Biochemist: The target is the ATP-dependent Clp protease adapter protein ClpS from Mastigocoleus: MSVETIEKRSTSRKIAPRYRVLLHNDPFNSMEYVVQVLLTTVPSLTQPQAVSIMMEAHTSGVALVITCALEHAEFYSETLKENGLTSTIEPED

The starting antibody Fv, numbered sequentially along its heavy (H:) and light (L:) chains, is: VH: EVQLVESGGGLVQPGGSLRLSCAASGFTFSDYNMSWVRQAPGKGPEWVANIRSLSGSTHYVDSVKGRFTISRDNAKNSLYLQMNSLRAEDTAVYYCARAKSNGGGLAYWGQGTLVTVSS VL: DIQMTQSPSSLSASVGDRVTVTCRASEFILMTLNWYQQKPGKAPKVLIYAASRLESGVPSRFSGSGSGTDFTLTISSLQPEDFATYYCQQGRSYPRTFGQGTKLEIK

The predicted pose of the binder on its target:
Amino acid sequence: MSVETIEKRSTSRKIAPRYRVLLHNDPFNSMEYVVQVLLTTVPSLTQPQAVSIMMEAHTSGVALVITCALEHAEFYSETLKENGLTSTIEPED
Amino acid sequence: EVQLVESGGGLVQPGGSLRLSCAASGFTFSDYNMSWVRQAPGKGPEWVANIRSLSGSTHYVDSVKGRFTISRDNAKNSLYLQMNSLRAEDTAVYYCARAKSNGGGLAYWGQGTLVTVSS
Amino acid sequence: DIQMTQSPSSLSASVGDRVTVTCRASEFILMTLNWYQQKPGKAPKVLIYAASRLESGVPSRFSGSGSGTDFTLTISSLQPEDFATYYCQQGRSYPRTFGQGTKLEIK
Repeated sequence: MSVETIEKRSTSRKIAPRYRVLLHNDPFNSMEYVVQVLLTTVPSLTQPQAVSIMMEAHTSGVALVITCALEHAEFYSETLKENGLTSTIEPED
Repeated sequence: EVQLVESGGGLVQPGGSLRLSCAASGFTFSDYNMSWVRQAPGKGPEWVANIRSLSGSTHYVDSVKGRFTISRDNAKNSLYLQMNSLRAEDTAVYYCARAKSNGGGLAYWGQGTLVTVSS
Repeated sequence: DIQMTQSPSSLSASVGDRVTVTCRASEFILMTLNWYQQKPGKAPKVLIYAASRLESGVPSRFSGSGSGTDFTLTISSLQPEDFATYYCQQGRSYPRTFGQGTKLEIK
């Protein structure tokens, strides 16, 4: 690697903090509803992924939905909560 | 008890500017998304803008984009709305409101402050 | 923008009547529908959130139902203090939008 390349990486590169969006176990809503909310909230999720996330939250108490930048993480968690689910965000690091 | 108190309304000519303030108390202000909602005489409420608690990201109704700026100062428990290039159709009572998580509604509203835009 | 259409625009009723108000969203909003009561000179007050959940301190004669696009507010036995304007509001997307209102008057 050249000195210029190293400097460019070290001086121009900012690592934006990433946040985990978490879904917590939901004893009140149906599994079908939880999957529907996940699919309509996070556009990158497929149906198998949404089912897997719902099942992990059910069995383990918490599941990772997605890791993304703060603005998106806050929006996703906000939208999950608006639809009656329990969600938190936390820094990846 | 949750309290939201708006101020800064008044009479202004078209093209003018006003800055509305909302003083919050009775809750941890920095934990909540906040909104401005307006209501023209004889009309229903119209949501105007919000600002998120963590990122500070904002949304606006199209009719005010580029003219209004929502902001907050968490150290002062205060929400603001800077209104520029005011028009007659901006005439309304302006409410400060605290967002409610479940359902995406507005659980607490202030008393409102009247903005009148007239020659 | 999601448009919210209320029906009826006004309604006359007597104390003790069962009253229903409907709200239709132009797009699917799941359960993200809220109902507000507003009396003259006052800010709106939330009654029902998330389509069917009763806000704390609101009398149990108020109830909400529906999902998707069609929602109903019901007052099971109208009281004198219930004469007001009622608004629905969607919480699905930005901008948040309100219905045009239903004015409930004494017959």

Structural biologist: All structures and outcomes here are computed rather than measured, and real binding may differ.

Biochemist: In the first trial, which way does H:S101I/L:L30P shift affinity?

Structural biologist: Sharply downward, by prediction. H:Ser101 in CDR-H3 grazes the target's Lys81 and Glu82, while L:Leu30 in CDR-L1 rests against Gln36. The variant has no reliable pose, and either change could be responsible. The starting design remains the parent, meaning the best so far.

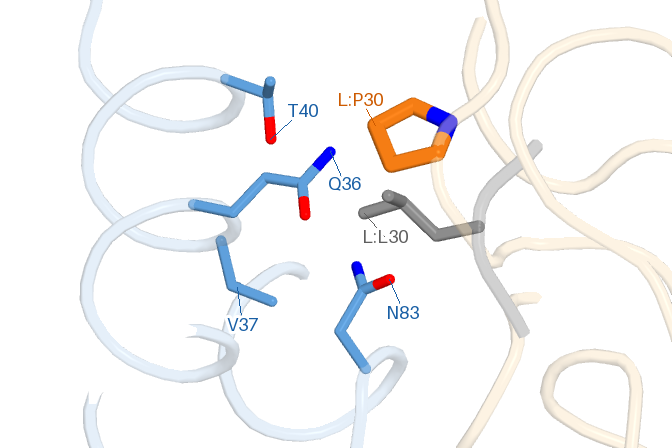
L:L30P near target Gln36, Val37, Thr40 and Asn83, with the old side chain gray, the new orange and target residues blue. Only one of the repeated predictions is pictured each time, with dashes for its possible hydrogen bonds; some don't hold up in repeat predictions, and the text doesn't count them.

Biochemist: Does H:R52Y/L:T32N push affinity up or down?

Structural biologist: Far up, in the model, making this the parent. In CDR-H2, H:Tyr52 gives up arginine's salt bridge to target Glu78 but lies against Glu74, Phe75 and Glu78, a helical surface that may suit a flat ring. L:Thr32 merely leans on Asn83, whereas asparagine hydrogen-bonds to it and to the Glu82 backbone. The credit can't be divided.

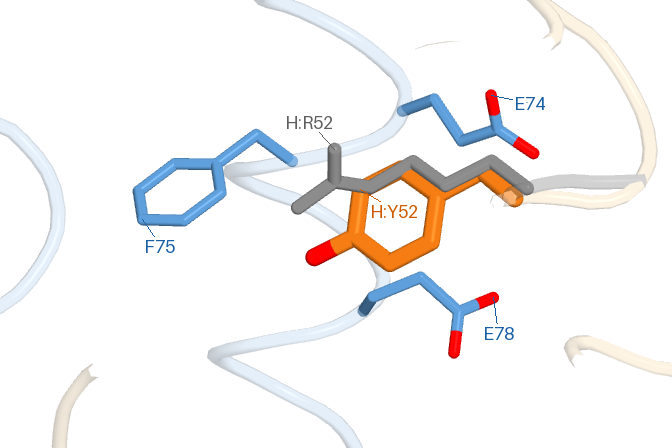
H:R52Y with target Glu74, Phe75 and Glu78.

Biochemist: After H:S57D, how does the binder compare with the parent?

Structural biologist: Its predicted binding is much worse, so the parent stays. H:Ser57 only brushes target Glu71, yet aspartate leaves no dependable pose. Repulsion between the acids might contribute.

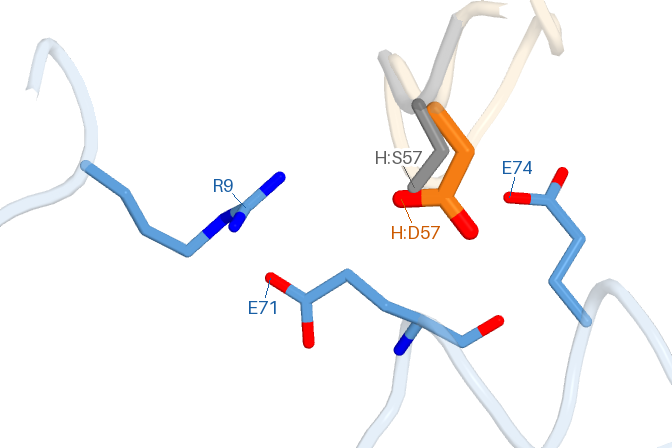
H:S57D laid onto the parent's pose, near target Glu71 and Glu74.

Biochemist: With H:S55D/L:R92T, is the complex more or less stable?

Structural biologist: Far less stable, as computed, and neither change is kept. H:Ser55 nestles against target Leu70 and Glu71 and hydrogen-bonds to Glu74 through both backbone and side chain. L:Arg92 in CDR-L3 just reaches Thr40 and Asn83. The variant can't be placed confidently; disrupting the serine's snug fit is a plausible cause.

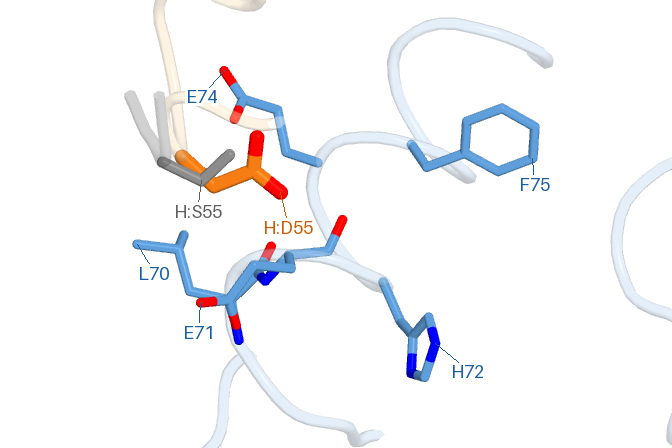
H:S55D laid onto the parent's pose, near target Leu70, Glu71 and Glu74.

Biochemist: Is H:G103A/H:L106Q likely to hurt the interaction?

Structural biologist: Yes, it is predicted to, and the parent stands. H:Ala103 keeps glycine's backbone hydrogen bond to target Glu82, neither residue at H:106 makes steady contact, and L:Leu30 moves from Gln36 to Tyr33. These contacts don't explain the decline.

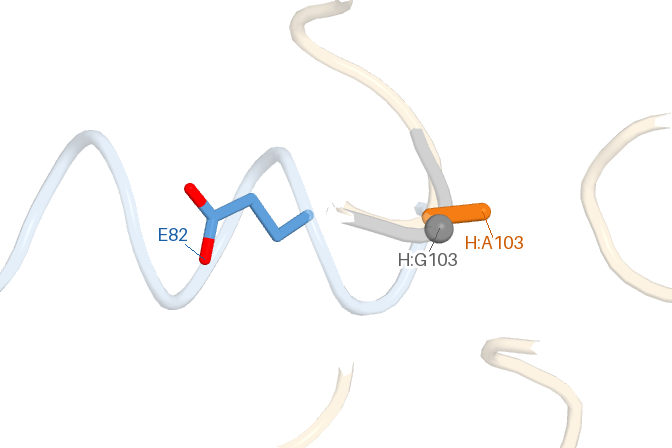
H:G103A beside target Glu82.

Biochemist: Does H:S53D/L:N32L damage the interface?

Structural biologist: Yes, modelled binding suffers badly, so both are dropped. H:Ser53 skims target Glu74, and aspartate brings negative charge close to both Glu74 and Glu78. L:Leu32 touches Asn83 but can't make asparagine's side-chain hydrogen bonds. Both changes look costly.

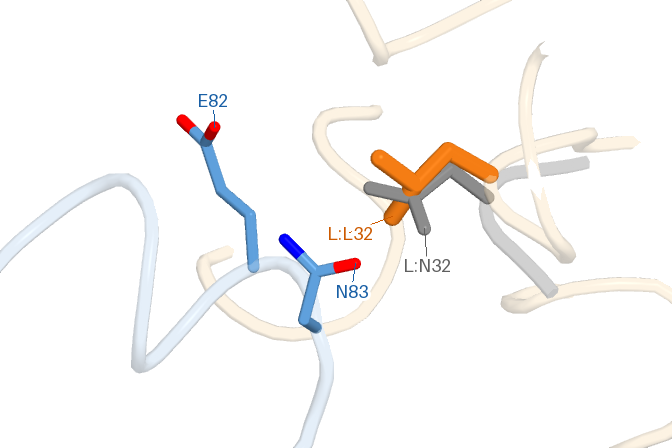
L:N32L with target Glu82 and Asn83.

Biochemist: Which direction does affinity take with L:L30R/L:Y94K?

Structural biologist: Downward, the prediction says, leaving the parent in place. L:Arg30 exchanges leucine's contact with target Gln36 for packing on Tyr33 and a hydrogen bond to Asn83. L:Tyr94 sits against Phe75, whereas lysine hardly reaches Glu82. Losing that aromatic contact may outweigh the new bond.

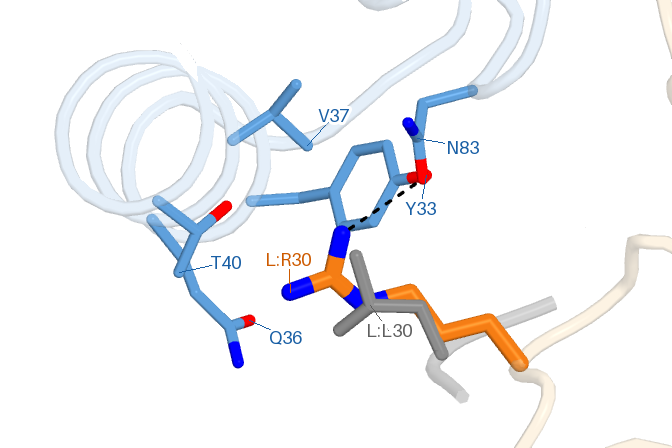
L:L30R near target Tyr33, Gln36 and Asn83.

Biochemist: Does H:S57G/L:L30I raise or lower affinity?

Structural biologist: It lowers predicted affinity greatly and isn't adopted. H:Gly57 grazes target Glu71 as serine does, L:Ile30 lies on Tyr33 instead of Gln36, and L:Arg92 even gains hydrogen bonds to Thr40. Nothing there accounts for so large a drop.

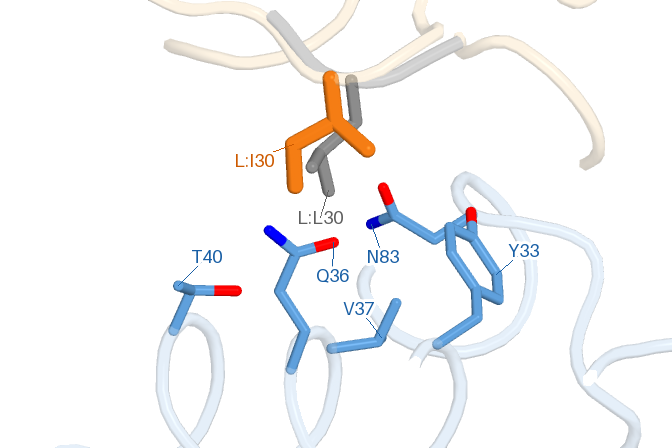
L:L30I near target Tyr33, Gln36 and Val37.

Biochemist: How does H:G104K compare with the parent?

Structural biologist: It is expected to bind better and becomes the parent. Glycine scarcely meets target Glu82; lysine lies along Lys81, presumably through its hydrocarbon stretch, since the charges are alike. The pose shifts: H:Tyr52 gains a hydrogen bond to Glu78, the H:Ser101 backbone gains one to Lys81, and L:Leu30 picks up Tyr33. H:Asn33 and H:Gly103 lose their bonds to Glu78 and Glu82, respectively. The benefit may come from this wider rearrangement.

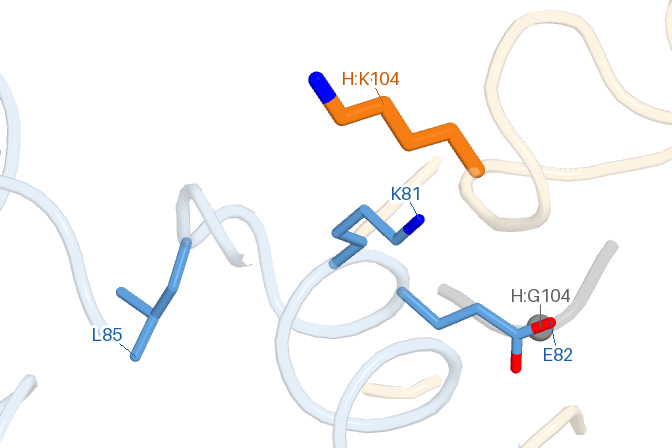
H:G104K with the old binder laid onto the new pose, near target Lys81, Glu82 and Leu85.

Biochemist: Would L:L30Y/L:R92G make the complex more or less stable?

Structural biologist: Much less stable in the prediction, so we keep the parent. There, L:Leu30 fits against target Tyr33, Gln36 and Val37, and L:Arg92 hydrogen-bonds to the Thr40 backbone. No convincing pose remains. Tyrosine may fit poorly, and glycine has no side chain to reach Thr40.

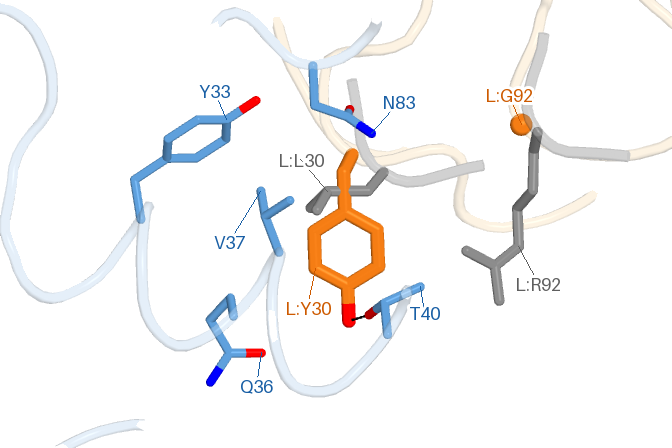
L:L30Y/L:R92G near target Tyr33, Gln36, Val37 and Thr40.

Biochemist: Is H:S55L/H:K104Y likely to harm binding?

Structural biologist: Yes, severely, as modelled, and both are discarded. Leucine lacks the H:Ser55 hydroxyl that bonds to target Glu74, and tyrosine replaces the flexible lysine on Lys81. The pose becomes uncertain. Both replacements tried at H:55 accompany large losses, though neither comes alone.

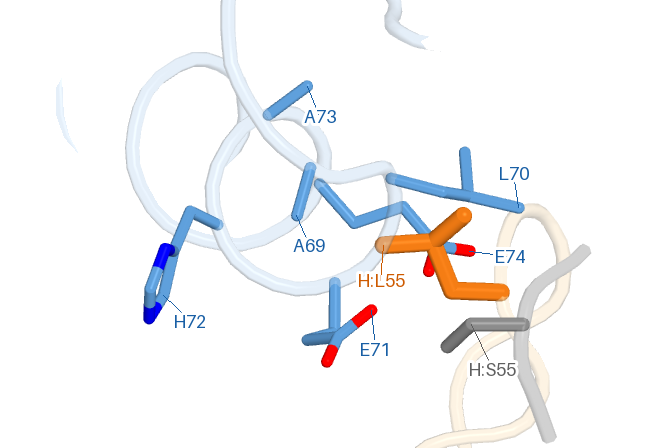
H:S55L laid onto the parent's pose, near target Leu70, Glu71 and Glu74.

Biochemist: Does L:R96H damage the interface?

Structural biologist: Yes, predicted binding falls steeply, and arginine stays. L:Arg96 in CDR-L3 forms a salt bridge with target Glu78; histidine, shorter and mostly neutral, only brushes Glu82. The H:Tyr52 bond to Glu78 and the H:Ser101 and H:Lys104 contacts with Lys81 also go, although H:Asn33 regains Glu78. This acidic patch seems to need a long, positive side chain.

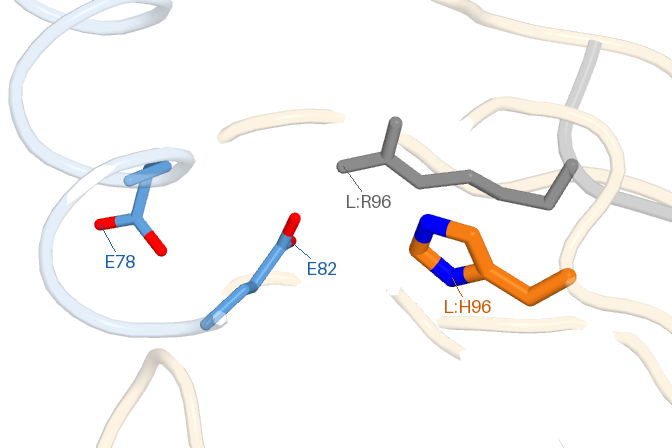
L:R96H with target Glu78 and Glu82.

Biochemist: Which way does L:I29L move affinity?

Structural biologist: Neither way; computed binding is about the same, and the parent stays. Both side chains make only glancing contact with target Asn83. L:Arg92 loses its bond to the Thr40 backbone, apparently at little cost.

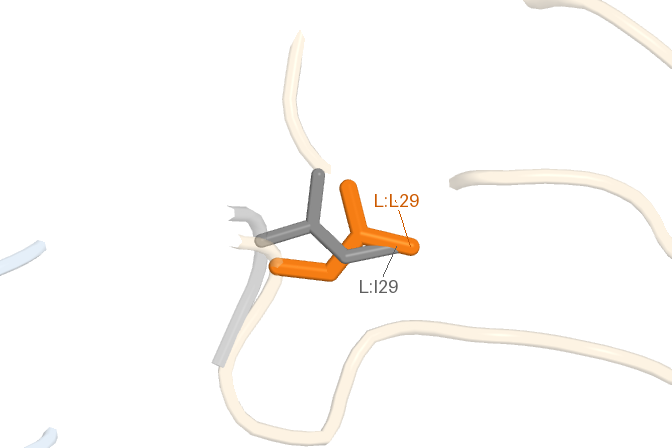
L:I29L, with no target residue close enough to be drawn.

Biochemist: Does H:S57E/L:L30Y send affinity up or down?

Structural biologist: Far down, by prediction, so neither carries forward. Glutamate replaces a serine now resting on target Glu71, tyrosine again replaces the well-seated L:Leu30, and no trustworthy pose emerges. Every replacement at H:57 accompanies a large loss, glycine included, so charge may be only part of the reason.

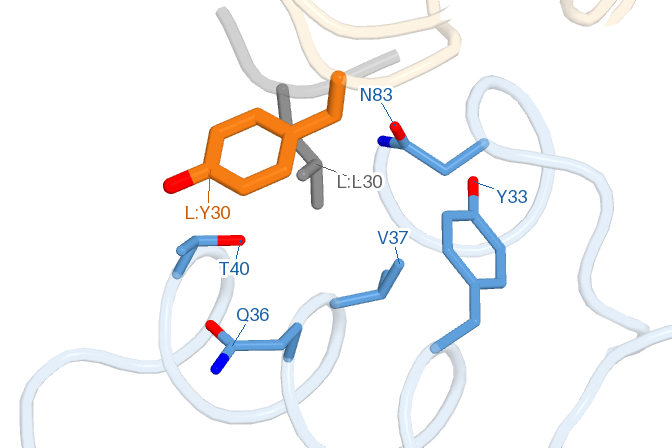
L:L30Y near target Tyr33, Gln36 and Val37.

Biochemist: How does L:M31Q/L:N32S compare with the parent?

Structural biologist: Its modelled binding is better, and it becomes the parent. L:Gln31 lies on target Tyr33 as methionine does, and both positions keep their backbone hydrogen bonds to Asn83. L:Ser32 still touches Glu82 but no longer packs against Asn83, while L:Arg53 in CDR-L2 gains a bond to the Gly84 backbone. The smaller serine may let the light chain settle, but neither change is isolated.

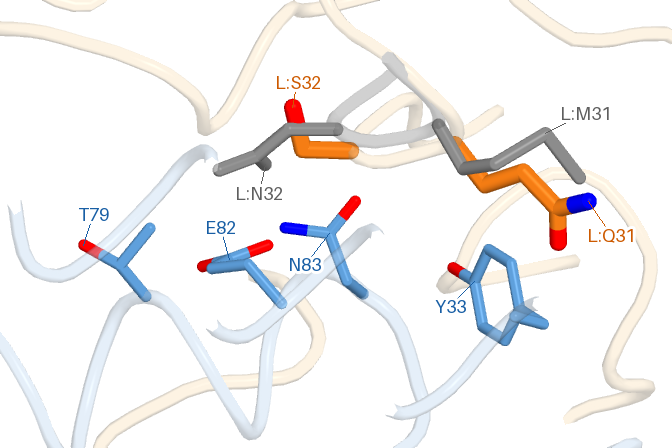
L:M31Q/L:N32S with target Tyr33, Thr79, Glu82 and Asn83.

Biochemist: With L:S32H, is the complex more or less stable?

Structural biologist: Far less stable, as predicted, so serine stays. It tucks against target Glu82 with its backbone bonded to Asn83, whereas histidine yields no credible pose. Together with the leucine trial, that suggests this spot suits small polar residues.

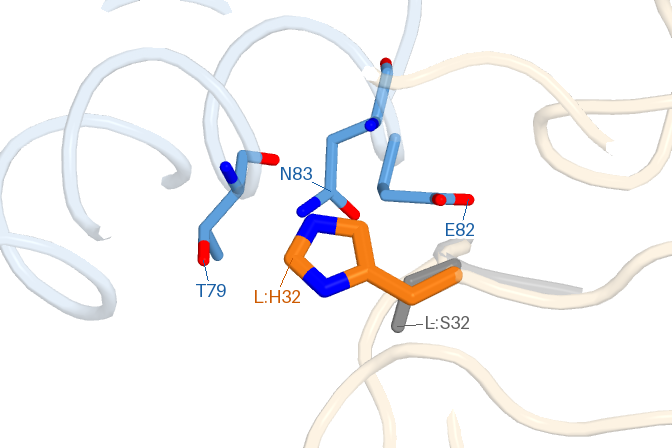
L:S32H laid onto the parent's pose, near target Thr79, Glu82 and Asn83.

Biochemist: Which design is best overall?

Structural biologist: The one carrying H:R52Y/H:G104K/L:M31Q/L:T32S, predicted to bind far better than the start, with a confidently modelled interface: VH: EVQLVESGGGLVQPGGSLRLSCAASGFTFSDYNMSWVRQAPGKGPEWVANIYSLSGSTHYVDSVKGRFTISRDNAKNSLYLQMNSLRAEDTAVYYCARAKSNGKGLAYWGQGTLVTVSS VL: DIQMTQSPSSLSASVGDRVTVTCRASEFILQSLNWYQQKPGKAPKVLIYAASRLESGVPSRFSGSGSGTDFTLTISSLQPEDFATYYCQQGRSYPRTFGQGTKLEIK

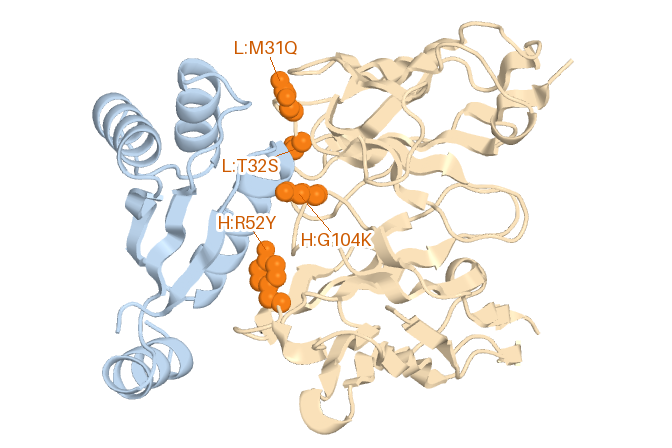
The final complex, with the target pale blue, the binder pale orange and side chains differing from the start as orange spheres.

Biochemist: What does this target want from a binder?

Structural biologist: The predictions favor covering its helical face from Leu70 to Asn83. L:Arg96 supplies a long positive side chain for Glu78 and Glu82, while the rings of H:Tyr52 and L:Tyr94 meet Phe75 and hydrogen-bond to Glu78. Hydrophobic H:Leu54 covers Leu70 and Ile89, small H:Ser55 bonds to Glu74, and H:Lys104 lies along Lys81. On the light chain, they favor leucine at L:30 against Tyr33, Gln36 and Val37, and glutamine at L:31 beside a small polar L:32, both with backbones bonded to Asn83.

They disfavor acids at H:53, H:55 and H:57 near the target's glutamates, bulk at H:55 or L:32, and replacing H:Ser57, L:Leu30 or L:Arg96. Most of this rests on paired changes; the clearest single-change evidence is for H:57, H:104, L:32 and L:96.